Mutations in a minibinder against a Mesorhizobium Arc-like DNA binding domain-containing protein

The surface covered by the binder consisted of two helical stretches of the target, a Mesorhizobium Arc-like DNA binding domain-containing protein, and the loop between them. The helices presented nonpolar side chains bordered by polar and charged ones. The binder was an 86-residue, three-helix miniprotein.

Target sequence: MVNERRKQAGHQMQIRFPEGSDLRDRLNEAARLNNRSLTAEIMHRLEMSIAGIEARLGGNERGIRDVGDLSSDQDDRLWELSASVERLEDQVATILNRIGLPDGKSSKPSKRKVG

Starting binder sequence: SEEEEVSVVIEIAKKLIQIIIVLVKSPDVKSLYGVARSLTGVLERLIKFIASKSDSKRYKKLDKLFDRLKRIVEKLIALFEELSWS

Structure prediction before any mutation:
Amino acid sequence: MVNERRKQAGHQMQIRFPEGSDLRDRLNEAARLNNRSLTAEIMHRLEMSIAGIEARLGGNERGIRDVGDLSSDQDDRLWELSASVERLEDQVATILNRIGLPDGKSSKPSKRKVG
Amino acid sequence: SEEEEVSVVIEIAKKLIQIIIVLVKSPDVKSLYGVARSLTGVLERLIKFIASKSDSKRYKKLDKLFDRLKRIVEKLIALFEELSWS
Repeated sequence: MVNERRKQAGHQMQIRFPEGSDLRDRLNEAARLNNRSLTAEIMHRLEMSIAGIEARLGGNERGIRDVGDLSSDQDDRLWELSASVERLEDQVATILNRIGLPDGKSSKPSKRKVG
Repeated sequence: SEEEEVSVVIEIAKKLIQIIIVLVKSPDVKSLYGVARSLTGVLERLIKFIASKSDSKRYKKLDKLFDRLKRIVEKLIALFEELSWS
């Protein structure tokens, strides 16, 4: 039996900051040290997270298909990205339909009648 | 400036779309499940960030775009779980 009354980790100095509050202060300090705005610091950290994901895909990302060069106009770029997402939605729907998993939950009692 | 911020977020969206295309087309299910899980975390953080900035039409469009991407990734995770489960 494990009673988790070990409590107060951290410190009982009546200082109990939620992680979100402490995170904001750390982000502000990092932004200051890096000479950029809080917004720029957050976006940088998001880009680093994405780069880490790209690295996990491996060095051969030949299957990554660019959506093409985006227009210089931001509204046109957003339209082009939305069109790419729509194609992805259609591709995923097709895959799920071929497997027979429209809702992703299975309650099939027998696998022999998959036909 | 907001225009510069939006431009960076648009490039982030492009990279996420490229990653998701790999998930949809790749035959290697084992390594892709971990990637899909990581994408969910990144997308949740992006959505929260955009929500703090969503008073303009471009940020509202980005918010919807990332929400759609998150739904795609959730469907892929469910698919990967079903394939490994059966």

Every structure, and every gain, loss or lack of change described here, was computed rather than measured. Each mutant of the binder was compared with the baseline, the best design up to that point.

The first mutant combined I10H, L16Q and R45Q. In helix 1, Ile10 had lain against target Gln74, Arg77 and Leu78, and Leu16 against target Ile50, while Arg45 in helix 2 had hydrogen-bonded to target Ser49. The combination amounted to a large predicted loss for binding. No reliable pose emerged. Polar groups at formerly nonpolar contacts may have been costly, but the individual effects could not be separated.

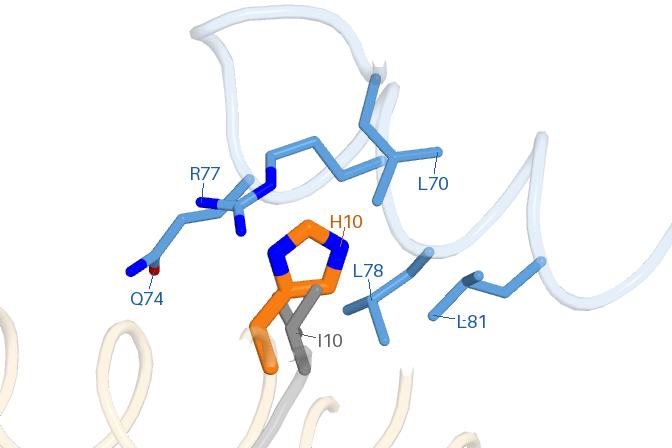
I10H overlaid on the earlier pose near target Gln74, Arg77 and Leu78, with the old side chain gray, the new one orange and target residues blue. These views use one predicted model apiece and draw its polar contacts as dashes; only those that persist from model to model count as bonds in the text.

L76A shortened a helix 3 leucine that had only grazed target Val92. Modelling placed this mutant below the baseline in affinity. Ala76 made no lasting target contact. Binder Val24 reached target Val92, but binder Val42 and Leu65 lost target Ile50 and Ser82, respectively. These distant changes suggested that the leucine's nonpolar bulk helped position the binder's helices.

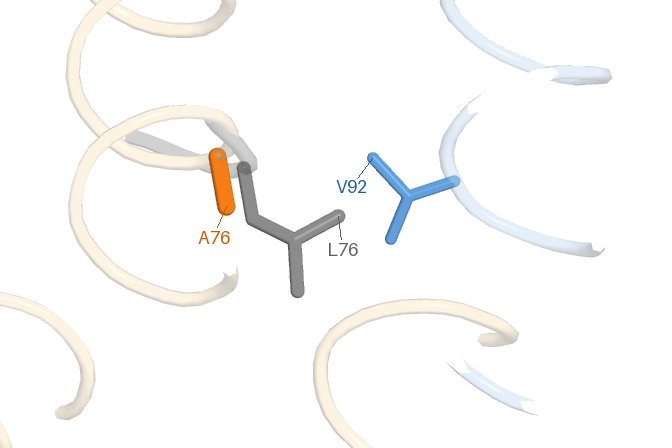
L76A beside target Val92.

E5W, L79V and E82L were introduced together. Glu5 in helix 1 had rested on target Thr39 and Met43, and Leu79 and Glu82 in helix 3 on target Leu96 and Leu101, respectively. On evaluation, this binder was predicted to bind about as strongly as the baseline. The pose shifted, bringing Trp5 to target Ile53 and Leu57, Val79 to target Ile95 and Ile99, and Leu82 to target Ile99 and Leu101. Helix 1 gave up target Met43, Glu47 and Ile50, so one set of contacts apparently replaced another of similar value.

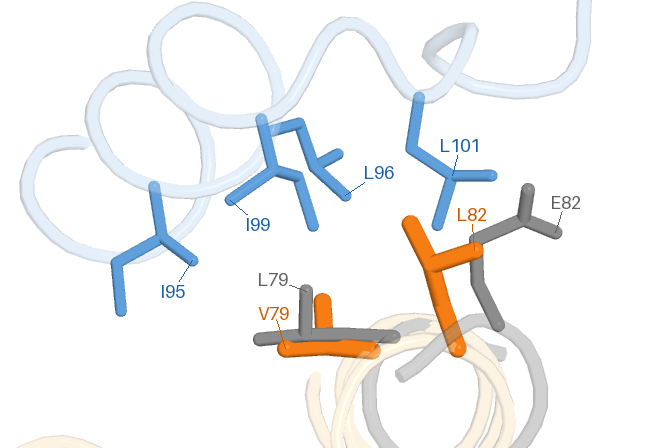
L79V and E82L near target Ile95, Leu96, Ile99 and Leu101, with the old binder overlaid on the new pose.

Another mutant carried K53S, L65Y and L69G. The loop residue Lys53 had hydrogen-bonded to target Thr39. In helix 3, Leu65 had contacted target Leu81, Ser82 and Val85, and Leu69 had also met that valine. This variant was expected to bind far less tightly than the baseline, and its position on the target was uncertain. Crowding by tyrosine, helix destabilization by glycine and removal of the lysine were all possible causes.

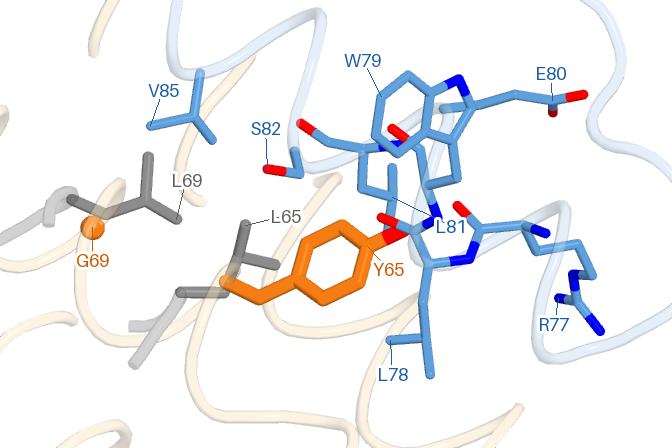
L65Y and L69G overlaid on the earlier pose near target Leu81, Ser82 and Val85.

Q18W replaced a helix 1 glutamine that had touched Ile64 and hydrogen-bonded to Asp66 in the target loop. The mutation represented a predicted loss for binding. Trp18 contacted target Arg65 instead, and binder Leu65 lost target Ser82. The rigid ring probably fitted this largely polar loop less well than a slender, flexible side chain.

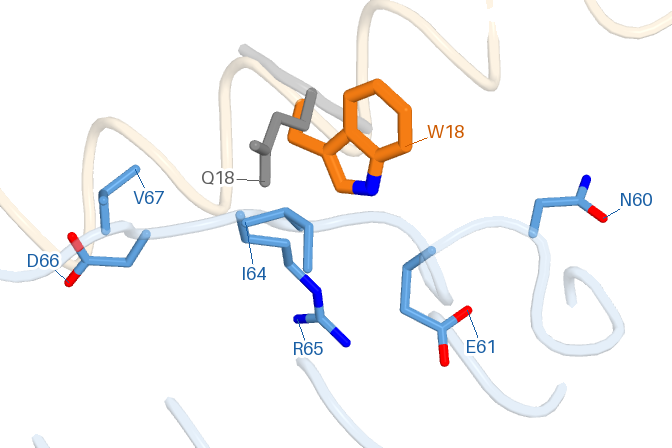
Q18W beside target Ile64, Arg65 and Asp66.

L39I altered a helix 2 residue lying against target Ile53. Its computed affinity was level with the baseline. Ile39 kept that contact, and binder Ile10 additionally reached target Leu81. The site appeared to accept either branching pattern in a nonpolar side chain of this size.

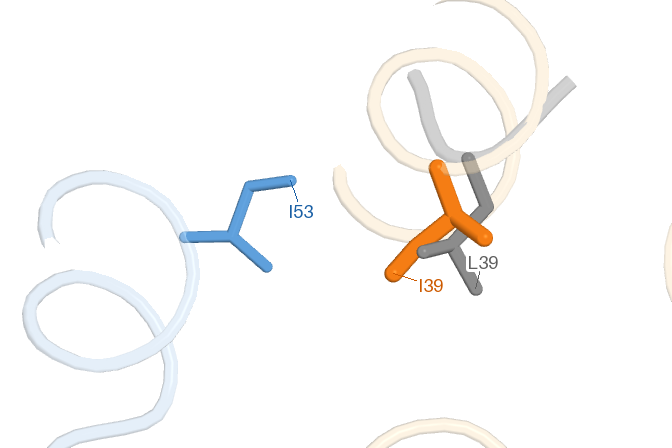
L39I beside target Ile53.

I21M was made in helix 1, where the isoleucine had met target Leu88. The resulting binder was predicted to bind about as strongly as the baseline. Met21 retained target Leu88 and extended to Asp66 and Val67, while binder Ile10 again reached target Leu81. The flexibility of methionine may have offset the benefit of its reach.

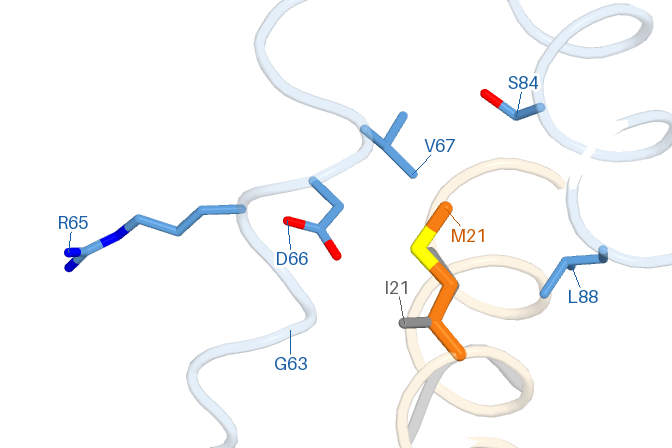
I21M near target Asp66, Val67 and Leu88.

E3S, Q18R and L79I were tested together. The backbone of Glu3, near the start of helix 1, had hydrogen-bonded to target Gln74. Gln18 had engaged target Ile64 and Asp66, and Leu79 target Leu96. This variant was predicted to bind more tightly than the baseline and replaced it. Ser3 kept the backbone bond and added a side-chain bond to target Gln74, Arg18 lay along target Ile64 and Val67, and Ile79 spanned target Ile95, Leu96 and Ile99. Binder Ser7 bonded to target Gln74, and binder Ile10 and Val24 reached target Leu81 and Gln91, although binder Leu65 lost target Ser82. Added hydrogen bonding and broader nonpolar contact were plausible explanations, but no single mutation could be credited.

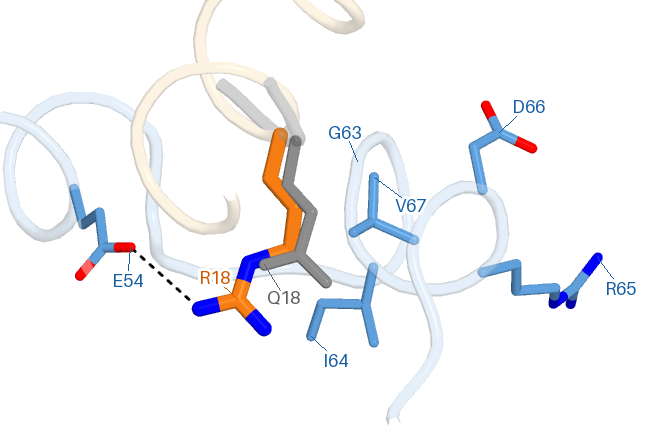
Q18R near target Ile64, Asp66 and Val67.

On this new baseline, K14Q removed the charge from a helix 1 residue that had touched target Val67. The change was essentially neutral for predicted binding. Gln14 contacted target Leu81 instead, and the salt bridge between binder Glu11 and target Arg77 disappeared. With both acidic and basic target residues nearby, the lysine's charge may have offered little net benefit.

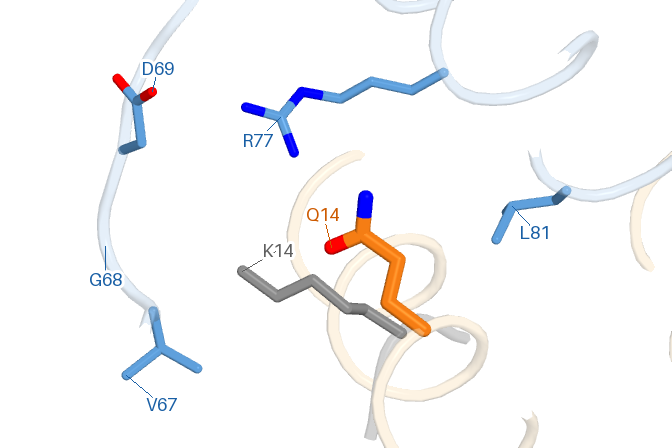
K14Q near target Val67, Asp69, Arg77 and Leu81.

S7L replaced the helix 1 serine that had hydrogen-bonded to target Gln74. Modelling put its affinity on a par with the baseline. Leu7 rested against target Gln74 and Arg77, and this packing presumably compensated for the missing bond.

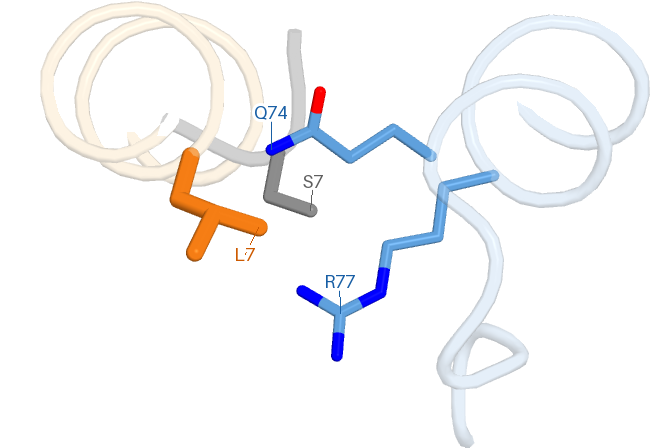
S7L beside target Gln74 and Arg77.

S7N changed the same serine, the partner of target Gln74, to an amide. This binder was predicted to bind more strongly and became the baseline. Asn7 packed against target Gln74 and hydrogen-bonded to both it and Arg77, while binder Arg18 gained contact with target Glu61. Asparagine seemed to combine the packing of leucine with the polarity of serine, its amide being able to donate and accept hydrogen bonds.

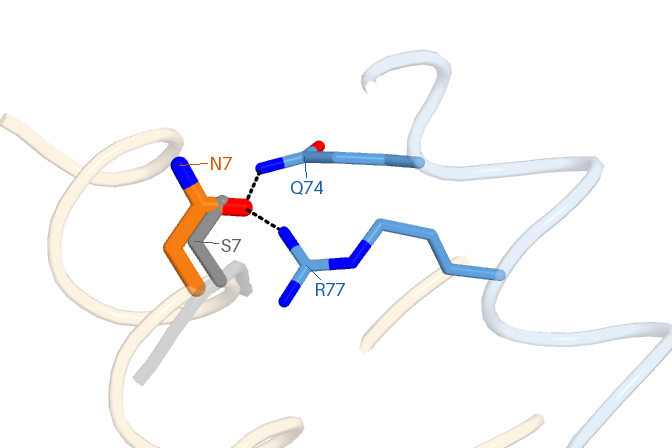
S7N beside target Gln74 and Arg77.

I47F enlarged a helix 2 residue that had no persistent target contact. The variant was expected to bind less tightly than the baseline. Phe47 made no lasting contact either, yet binder Arg18 lost target Glu61 and a salt bridge to target Asp66, and binder Lys53 lost its bond to target Thr39. The effect was presumably indirect, perhaps through altered packing within the binder.

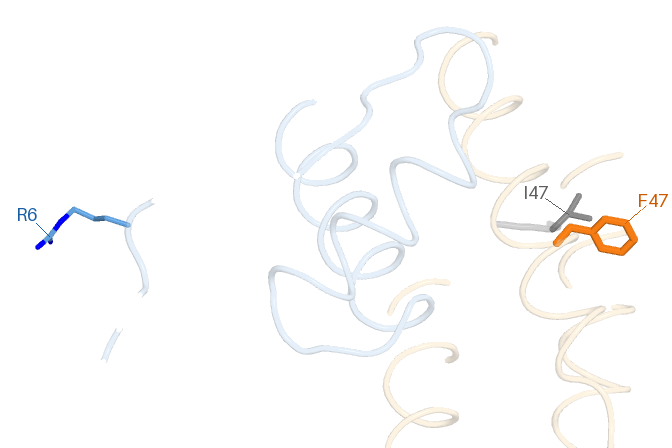
I47F with target Arg6.

E5P replaced the helix 1 glutamate that had rested on target Thr39 and Met43. The result was a large predicted loss for binding. Pro5 did not hold the target, and the pose moved. Binder Ser3 lost a bond to target Gln74, and binder Val8 and Ile10 lost target Met43 and Leu81. Since a mutant containing tryptophan here had been tolerated, proline's constraint on the backbone was a likelier cause than removal of the glutamate.

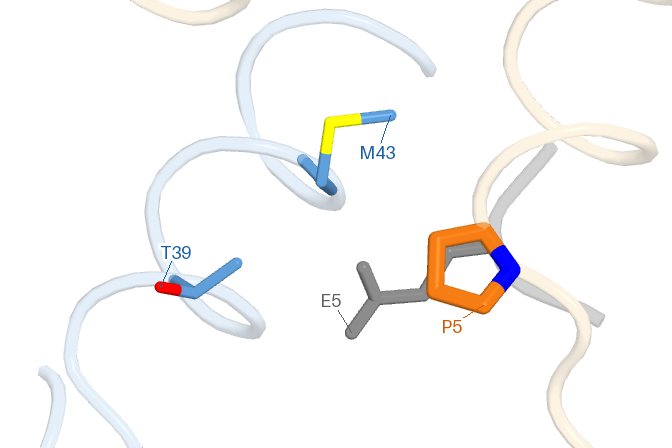
E5P near target Thr39 and Met43.

L65F put an aromatic ring in helix 3, where leucine had fitted against target Leu81 and Val85. Its computed affinity fell far below the baseline, and no dependable complex was obtained. Together with the earlier mutant containing L65Y, this suggested that the site had too little room for a ring.

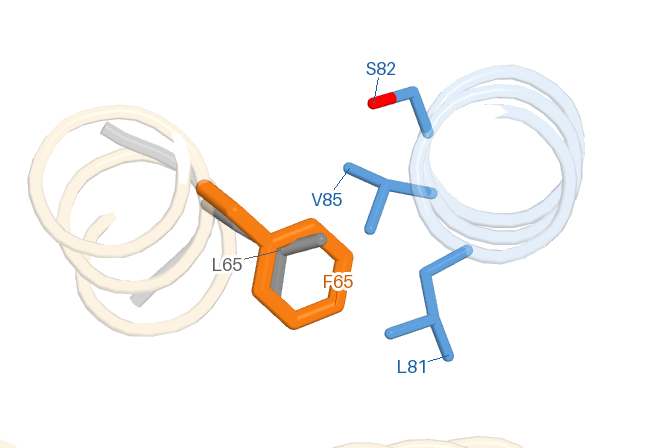
L65F near target Leu81, Ser82 and Val85.

V8F, I19R and D28R formed the next mutant. In helix 1, Val8 had touched target Met43, and Ile19 target Ile53, Glu54 and Leu57; the loop residue Asp28 had no regular partner on the target. This binder was predicted to bind far more weakly than the baseline and could not be placed with confidence. A charge on the largely nonpolar patch at position 19 was one possible cause, though the other mutations may have contributed.

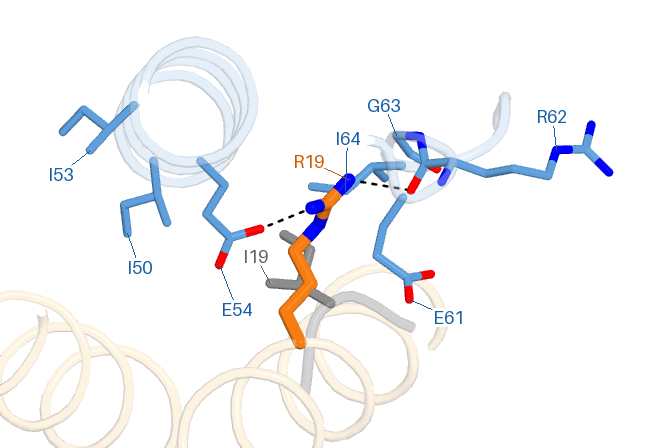
I19R near target Ile50, Ile53 and Glu54.

R58H altered a helix 3 arginine that had hydrogen-bonded to target Gln74, touched Leu78 and formed a salt bridge with Asp75. The variant was expected to bind about as tightly as the baseline. His58 kept the packing and hydrogen-bonded to both target Gln74 and Asp75. Binder Lys61 took over the salt bridge, and binder Lys75 bonded to the backbone of target Asp103, which probably helped compensate.

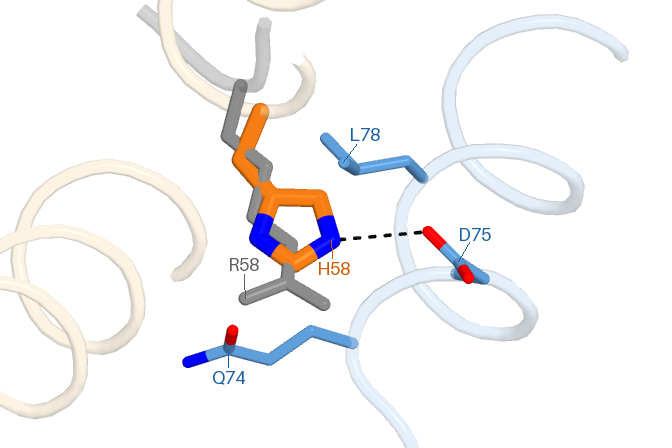
R58H near target Gln74, Asp75 and Leu78.

N7D, D28Q and S38E were combined. Asn7 had bonded to target Gln74 and Arg77, Asp28 had lacked a stable target contact, and Ser38 in helix 2 had touched target Ile53 and bonded to Arg56. The set produced a large predicted loss for binding and no trustworthy pose. Both new acids lay near target arginines, so simple charge pairing did not explain the result. Loss of the amide donor or crowding by glutamate may have mattered.

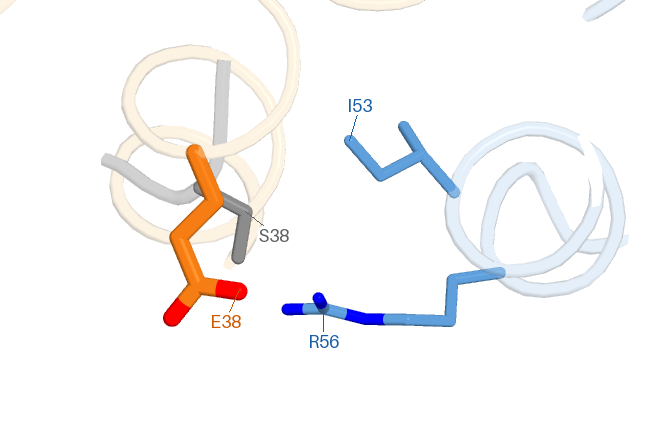
S38E overlaid on the earlier pose near target Ile53 and Arg56.

V6I, I10L and K61R were conservative mutations. In helix 1, Val6 had met target Gln74, and Ile10 target Arg77, Leu78 and Leu81; Lys61 in helix 3 had only brushed target Leu78. Modelling placed the mutant level with the baseline in affinity. Ile6 kept its partner, Leu10 traded target Leu81 for Gln74, and Arg61 packed against target Leu78 and formed a salt bridge with Asp75. Among other changes, binder Arg68 lost its bond to target Ser82, so gains and losses apparently balanced.

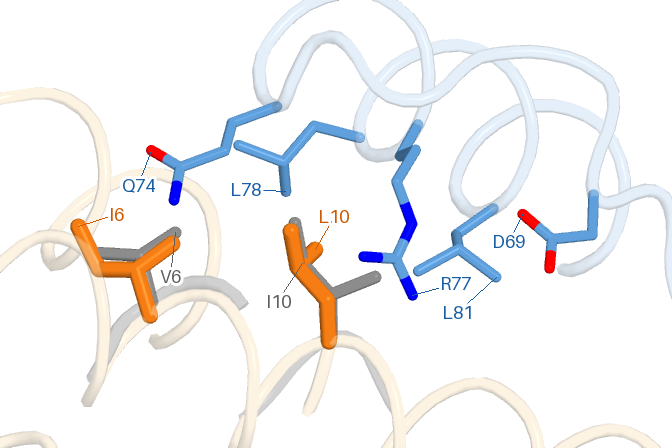
I10L and V6I near target Gln74, Arg77, Leu78 and Leu81.

L76R introduced a charge in helix 3, where leucine now lay against target Val92. This binder was predicted to bind far more weakly than the baseline, and no reliable pose was found. As with L76A, the result suggested a need for nonpolar bulk, here probably compounded by the cost of burying a charge.

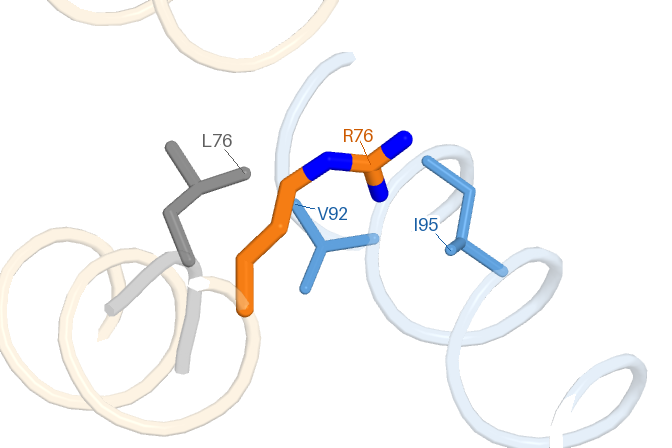
L76R overlaid on the earlier pose near target Val92 and Ile95.

The best design overall carried E3S, S7N, Q18R and L79I. Its modelled interface was confident, and its predicted binding was far stronger than that of the starting design.

Final binder sequence: SESEEVNVVIEIAKKLIRIIIVLVKSPDVKSLYGVARSLTGVLERLIKFIASKSDSKRYKKLDKLFDRLKRIVEKLIAIFEELSWS

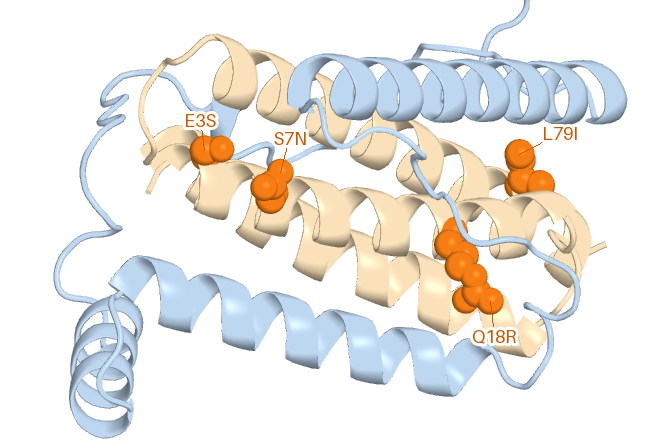
The whole final complex, with the target pale blue, the binder pale orange and side chains that differ from the start as orange spheres.

Overall, the predictions favored aliphatic side chains against the target's helices. Binder Leu16 and Ile19 covered the patch of target Ile50, Ile53 and Leu57, while binder Ile10, Leu65, Leu69, Leu76 and Ile79 followed the strip from target Leu78 to Ile99. Single mutations supported leucine at binder positions 65 and 76 most directly, whereas positions 21 and 39 accepted similar nonpolar residues.

At the polar edge, the predictions favored asparagine at binder position 7, facing target Gln74 and Arg77. Serine at position 3 and arginine at position 18, beside the target loop, were supported only in combination with Ile79. Positions 14 and 58 tolerated other polar residues. The changes to avoid were aromatic rings at binder positions 18, 47 and 65, proline at position 5, alanine or arginine at position 76 and, less certainly, polar or charged replacements for the nonpolar contacts of helix 1.